Side-chain replacements in a nanobody designed against an NlpC/P60 family protein

The target was an NlpC/P60 family protein from the Terrabacteria group, possibly a single domain of it.

Target sequence: MNVQETTNSQVSFSSKGAAIYQAALSQVGAIQDCTMLVTNALKSVGINYHDWPAGYMSLGTIVSASEAQPGDLIYYANGGMGLAHIAVYAGNGKAIHGGWLGNQTVVNSADIGSGAVYIRVK

Starting nanobody, numbered sequentially along the chain: QVQLQESGGGLVQAGGSLRLSCAVSGISLYRYDIYWYRQAPGKQRELVAIIFDDGIPIYADSAKGRFTISRDNTKNTVYLQMDNLKPEDTAVYYCNAYNDFESYWGQGTQVTVSS

Co-folded model of the target and the binder:
């Protein structure tokens, strides 16, 4: 049987994404709101940005949930309490959230609230 | 009454290993994610590792390749195997049982790594 040999895939996931993910993960346990989590994570890639959650959509391009990678941002039009929310995708249907139970930064489901939009930071 | 009891800390030379345990009573671990944190003097508490209720782990960058988190739900216990320890791993290590409704903390166990 001839199996077409694929080249060793060196298509790396965005190095920005990996850095954003690690910076967000290092904040788990910190007391902060959701935008502070993301703002601090973006510093790892040289982006100094702080805004309402919807503003972070301007920092990259929309990707589908199926193509999402750790370090992509997730904007929620409704984070579950009628308020917009922003988080960092952690893979495997999980996300890193600031402003969770008692303003704590935690890892929880990426599938919360409504209106989720995934953003690949440029 | 819910209790998380860390154990297995101590003094160890650099390059050595320790196995921390977090024994849990008063709740069943099946429904909880377990976080290990550490805190060195004068520093903020930082994440070391998470093990989710389905057994999938996540490691902080400082722990990858050296630490292994595992759970034994039959013993209601979570473990942190720490290999190739470095002086910068010196800290009090805490376990935390978390779900969307509840968060429980242990009292911590001291790990000291001498150079």
């Amino acid at each position: 049987m001839n199996v077409q040999e694929t080249t060793n895939s060196q298509v790396s996931f965005s190095s920005k994404g990996a850095a954003i993910y690690q910076a967000a993960l290092s904040q788990v346990g910190a007391i902060q709101d959701c935008t502070m989590l993301v703002t601090n994570a973006l510093k790892s890639v040289g982006i100094n940005y702080h805004d309402w959650p919807a503003g972070y959509m301007s920092l990259g391009t929309i990707v589908s949930a199926s193509e999402a990678q750790p370090g992509d941002l997730i904007y929620y039009a409704n984070g579950g309490m009628g308020l917009a929310h922003i988080a960092v995708y952690a893979g495997n249907g999980k996300a890193i959230h600031g402003g969770w139970l008692g303003n704590q930064t935690v890892v929880n489901s990426a599938d919360i609230g409504s209106g989720a939009v995934y953003i690949r930071v440029k | 009454q819910v209790q998380l009891q860390e154990s297995g800390g101590g003094l160890v030379q650099a390059g050595g290993s320790l196995r921390l345990s977090c024994a849990v009573s008063g709740i069943s671990l099946y429904r909880y994610d377990i976080y290990w944190y550490r805190q060195a003097p004068g520093k903020q508490r930082e994440l070391v590792a998470i093990i989710f209720d389905d057994g999938i782990p996540i490691y902080a960058d400082s722990a990858k390749g050296r630490f292994t988190i595992s759970r034994d739900n039959t013993k209601n216990t979570v473990y942190l195997q720490m290999d190739n320890l470095k002086p910068e791993d010196t800290a009090v290590y805490y376990c935390n049982a978390y779900n969307d409704f509840e968060s429980y903390w242990g009292q911590g166990t001291q790990v000291t790594v001498s150079s």

All structures and changes in binding described here were computed from models of the interface, and none was measured.

The first variant carried p.Phe52Trp in CDR2, where phenylalanine lay against target Lys94 and Val107. It was a poorer predicted binder than its parent, the starting design, which was kept. No reliable binding pose emerged, so the cause was uncertain, but the larger indole may not have fitted the space.

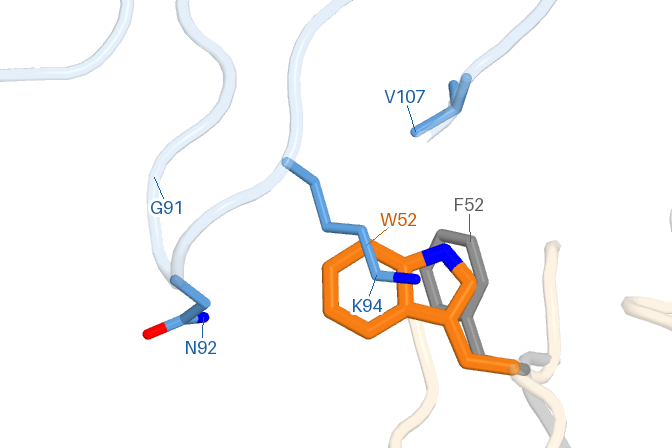
The p.Phe52Trp site near target Lys94 and Val107, with the old side chain gray, the new one orange and target residues blue. Throughout, dashed lines are the polar contacts of just the one model drawn; the description keeps to bonds found in a majority of the models.

In CDR3, p.Tyr98Leu replaced a tyrosine that hydrogen-bonded to target Trp100 and rested against Trp100, Leu101 and Val106. The variant ranked higher and became the parent. Leucine retained only Val106, and binder Asp61 lost contact with target Gln22. These losses did not explain the gain, although a compact aliphatic side chain may sit more easily beside Val106.

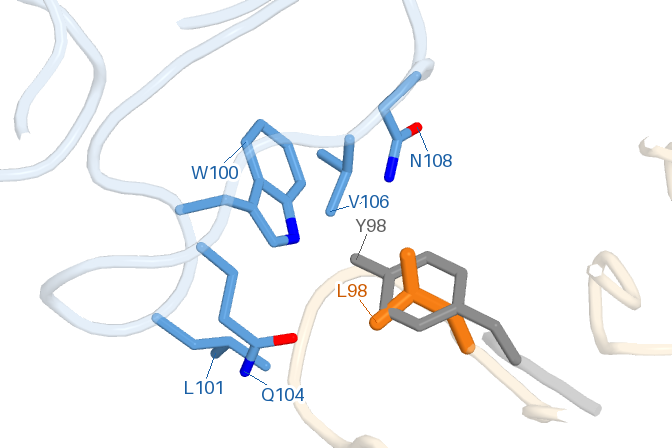
The p.Tyr98Leu site with target Trp100, Leu101 and Val106.

Next, p.Phe52Gln was combined with p.Ser103Ile. Phe52 contacted target Lys94 and Val107, while Ser103 in CDR3 only grazed target Leu101 and Gln104. The pair was expected to reduce affinity greatly and was discarded. The complex could not be modelled with confidence. Exchanging a nonpolar ring for an amide was a plausible cause, but the two replacements were not separated.

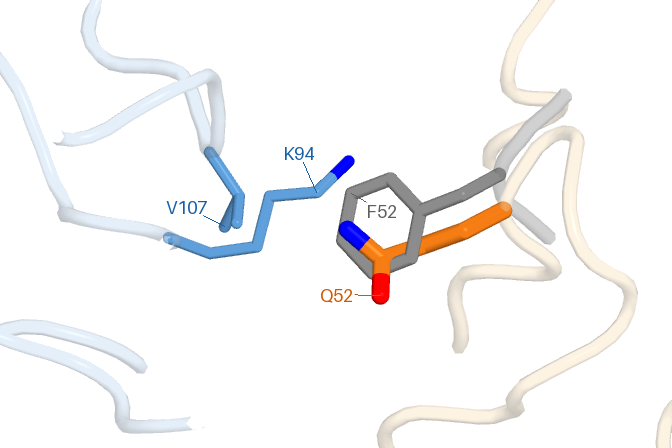
The p.Phe52Gln site with target Lys94 and Val107.

The CDR3 replacement p.Glu102Ser removed a glutamate that had only marginal contact with target Leu101. The ranking was essentially unchanged, and the parent stayed. Serine made the same faint contact, suggesting that neither length nor charge mattered much at this peripheral position.

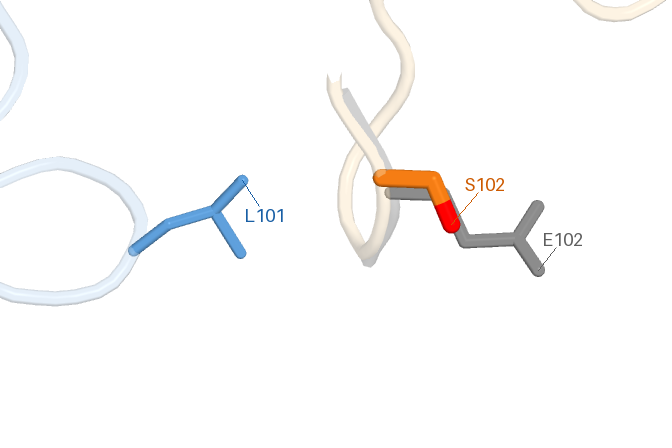
The p.Glu102Ser site with target Leu101.

With p.Ile58Lys, a charge was introduced in CDR2 where isoleucine met Leu25 on a target helix. This variant ranked far lower and was dropped. It gave no dependable pose. Lysine probably suited this hydrophobic contact poorly, since its charged tip would have to shed water to lie against leucine.

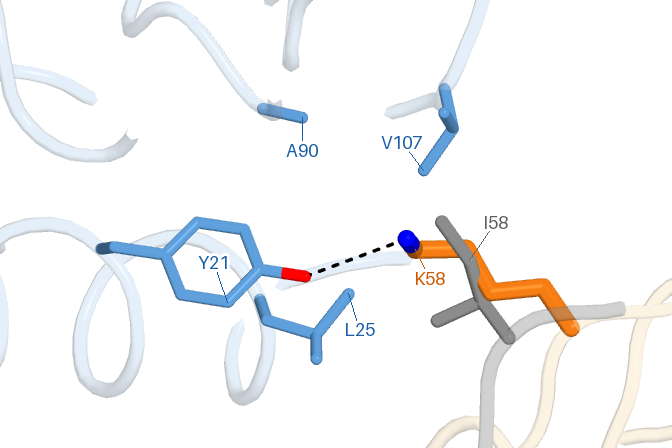
The p.Ile58Lys site with target Tyr21, Leu25 and Val107.

The following variant paired p.Asp33Asn in CDR1 with p.Pro57Thr in CDR2. Asp33 brushed target Val107, and Pro57 had no consistent partner. The result was a far better predicted binder, and both replacements were carried forward. Asn33 hydrogen-bonded to target Asn108, while binder Asp100 lost its bond to that residue. Thr57 made no lasting contact, but nearby Asp54 gained a salt bridge to target Lys94 and Ile56 settled against the same lysine. Binder Leu98 also reached target Trp100. Removing a charge beside Val107 or relaxing CDR2 could each have helped, and neither replacement could be credited alone.

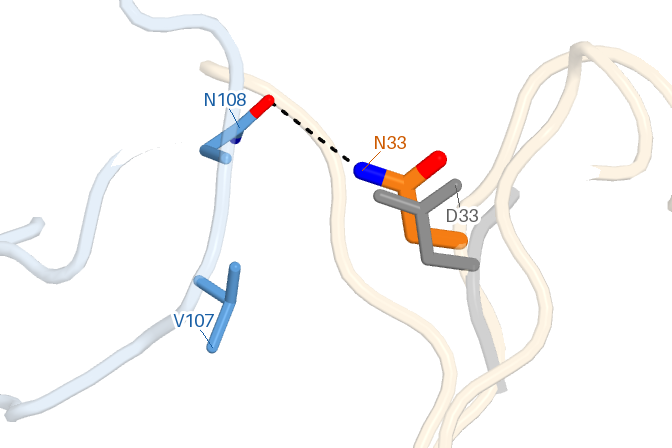
The p.Asp33Asn site with target Val107 and Asn108.

In this background, p.Leu98Tyr restored the original residue where leucine now contacted target Trp100 and Val106. The reversion was expected to reduce affinity, so Leu98 remained. Tyrosine kept only Val106, and the hydrogen bond to target Asn108 passed from binder Asn33 back to Asp100. Leucine had thus outranked tyrosine in both backgrounds, consistent with a site better suited to the smaller side chain.

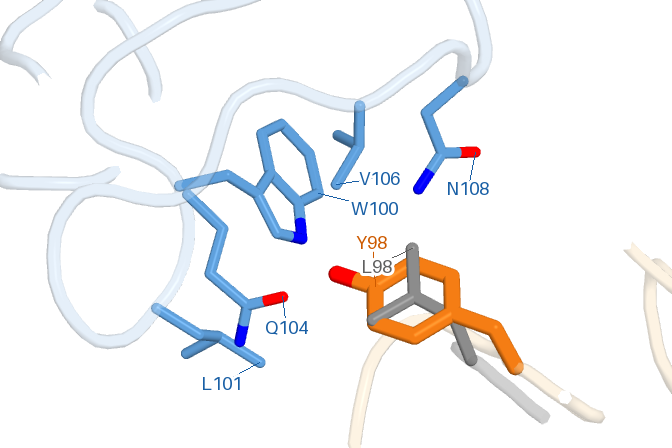
The p.Leu98Tyr site with target Trp100, Val106 and Asn108.

The replacements p.Leu29Ile and p.Ile56Asp were then made together. Leu29 in CDR1 had no regular contact with the target, whereas Ile56 lay alongside target Asn92 and Lys94. This variant ranked higher and was adopted as the parent. Asp56 formed a salt bridge with Lys94, Ile29 remained unengaged, and Asn33 lost its hydrogen bond to target Asn108. The added charge pairing was the likelier source of the gain, although it was not tested in isolation.

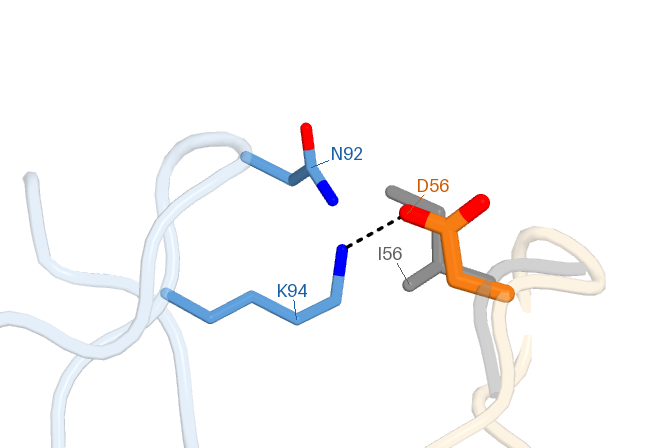
The p.Ile56Asp site with target Asn92 and Lys94.

Both p.Phe52Asn and p.Asp56Ala altered residues facing target Lys94. Phe52 contacted that lysine and Val107, and Asp56 supplied a salt bridge. A much poorer predicted binder resulted, and the parent was retained. No credible pose was found. Losing the ring, the acid or both presumably undermined recognition of this target strand.

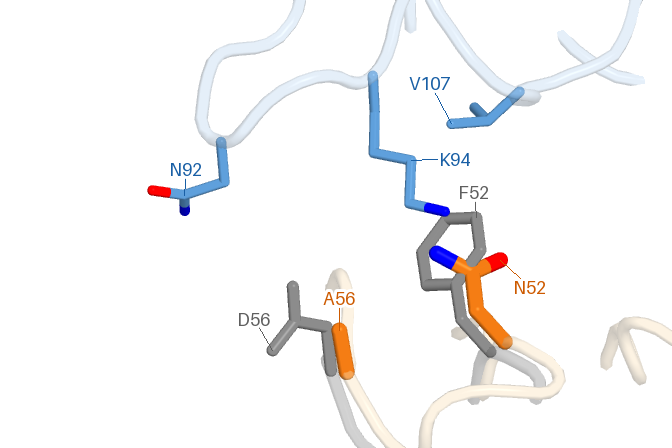
The p.Phe52Asn and p.Asp56Ala sites with target Asn92, Lys94 and Val107.

Another variant neutralized two aspartates through p.Asp56Asn and p.Asp100Ser. In the parent, Asp56 paired with target Lys94, and Asp100 in CDR3 again hydrogen-bonded to target Asn108. It ranked lower and was set aside. Asn56 only skimmed target Asn92 and Lys94, and Ser100 was left in slight contact with target Trp100, Leu101 and Asn108. Because asparagine resembles aspartate in shape, the lost bridge suggested a role for charge at position 56, though the other replacement may have contributed.

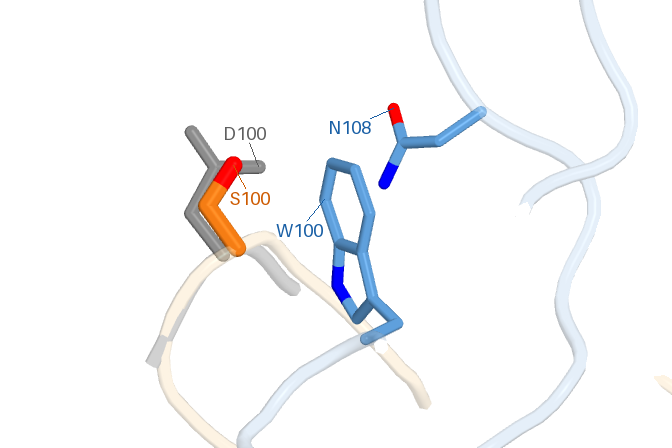
The p.Asp100Ser site with target Trp100 and Asn108.

The combination of p.Phe52Ile and p.Phe101Val exchanged aromatic rings for branched side chains. Phe52 sat against target Lys94 and Val107, while Phe101 in CDR3 scarcely reached target Leu101. Predicted affinity was sharply reduced, and neither replacement was kept. Ile52 held Lys94 but lost Val107, and Val101 remained marginal. A new hydrogen bond from binder Asn33 to the Val107 backbone did not compensate. Position 52 was the likelier cause, which would mean that hydrophobicity without the shape of phenylalanine was insufficient.

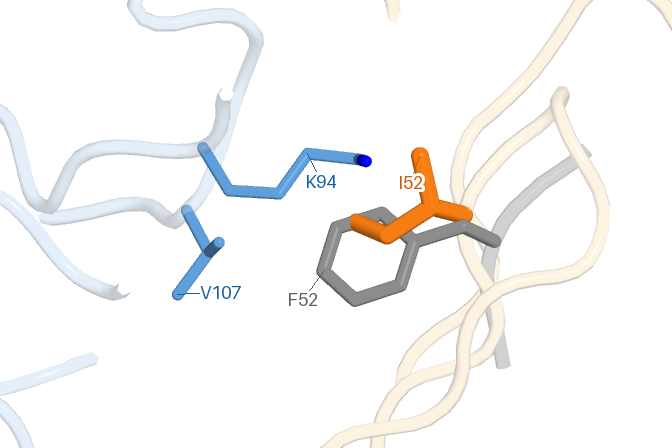
The p.Phe52Ile site with target Lys94 and Val107.

Within CDR3, p.Asp100Asn was tested with p.Glu102Ser. Asp100 hydrogen-bonded to target Asn108, and Glu102 lightly touched target Leu101. The variant ranked about level with the parent, which stayed in place. Asn100 lay against target Trp100 instead of bonding to Asn108, and Ser102 remained peripheral. Neither negative charge appeared necessary.

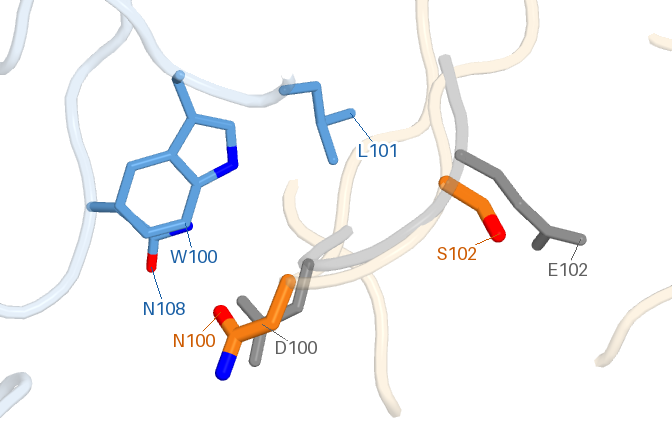
The p.Asp100Asn and p.Glu102Ser sites with target Trp100, Leu101 and Asn108.

In CDR1, p.Tyr35Trp replaced a tyrosine that leaned on target Val28 and hydrogen-bonded to the backbone of target Val107. It ranked far below the parent and was rejected. The binder could not be placed reliably. Tryptophan is bulkier and lacks the hydroxyl, so it probably could not reproduce both the fit and the backbone bond.

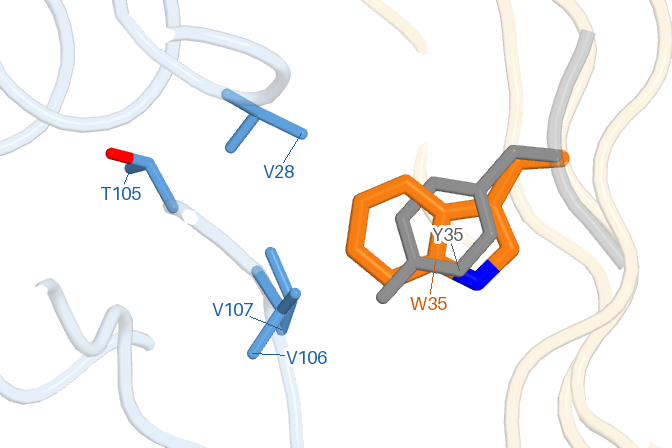
The p.Tyr35Trp site with target Val28, Val106 and Val107.

The replacement p.Asp100Asn was also combined with p.Tyr30Ser. Asp100 bonded to target Asn108, while Tyr30 in CDR1 had no persistent partner. Predicted affinity hardly moved, and the parent was unchanged. Ser30 likewise made no stable contact. Here Asn100 both touched target Trp100 and kept the Asn108 bond, supporting the view that an amide could stand in for the acid.

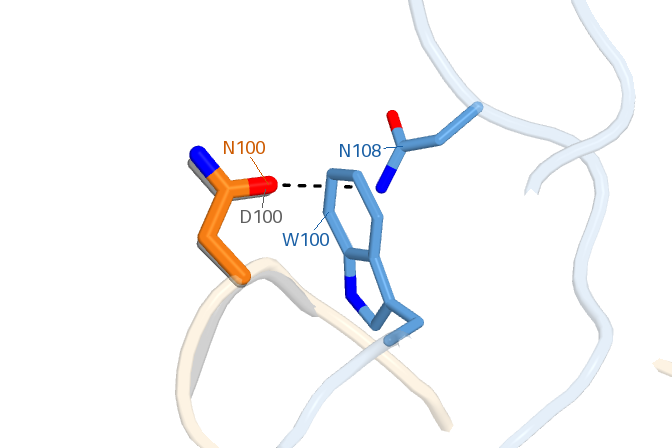
The p.Asp100Asn site with target Trp100 and Asn108.

Two side chains were shortened by p.Asn33Ser and p.Leu98Val. Asn33 had slight contact with target Val107 and Asn108, and Leu98 rested on target Val106. This was a poorer predicted binder and was not pursued. Ser33 disengaged, Val98 only grazed target Trp100, Gln104 and Val106, and binder Asp61 lost a hydrogen bond to target Gln22. Either shortened residue may have lacked the necessary reach.

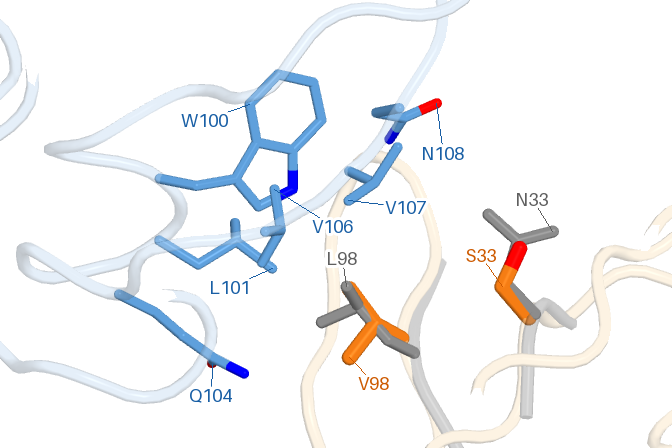
The p.Leu98Val and p.Asn33Ser sites with target Trp100, Val106, Val107 and Asn108.

On its own, p.Asn33Gly removed the side chain that brushed target Val107 and Asn108. The variant ranked lower, leaving the parent in place. Glycine made no sustained contact. Asparagine therefore seemed to contribute despite its light contacts, although added loop flexibility could also explain the decline.

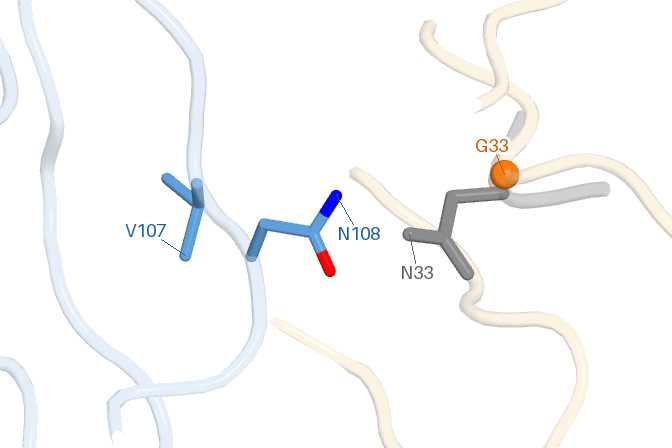
The p.Asn33Gly site with target Val107 and Asn108.

The best design overall carried p.Leu29Ile, p.Asp33Asn, p.Ile56Asp, p.Pro57Thr and p.Tyr98Leu. It was a far better predicted binder than the starting nanobody, and its interface was modelled with moderate confidence.

Final sequence: QVQLQESGGGLVQAGGSLRLSCAVSGISIYRYNIYWYRQAPGKQRELVAIIFDDGDTIYADSAKGRFTISRDNTKNTVYLQMDNLKPEDTAVYYCNALNDFESYWGQGTQVTVSS

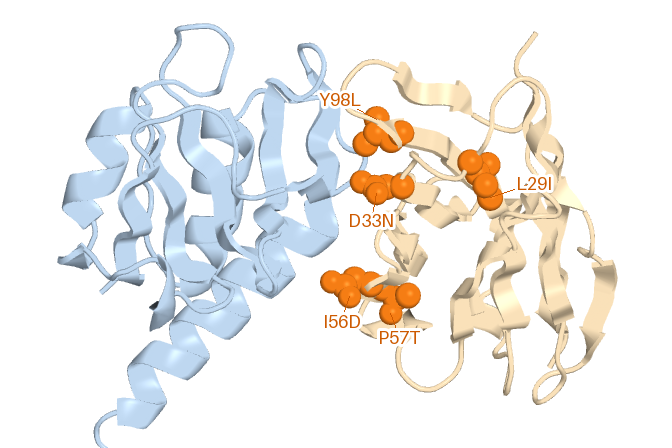
The final complex, with the target pale blue, the binder pale orange and side chains that differ from the start as orange spheres.

Overall, the predictions favored a closely fitted nonpolar surface over target Leu25, Val28, Val106 and Val107. On the binder, this meant tyrosine at 35 for Val28 and the Val107 backbone, phenylalanine at 52 for Lys94 and Val107, isoleucine at 58 for Leu25, and leucine at 98 for Val106. Binder Tyr37, Leu47 and Ile50 completed that surface, and Asp61 bonded to target Gln22, but none of these was varied. Acidic residues at 54 and 56 paired with target Lys94. Near target Asn108, asparagine was favored at 33, and either aspartate or asparagine served at 100, while positions 30 and 102 tolerated serine. The predictions argued against tryptophan at 35 or 52, lysine at 58, tyrosine at 98 and glycine at 33. On the less direct evidence of paired replacements, they also disfavored non-aromatic residues at 52, loss of the charge at 56, and shorter side chains at 33 or 98.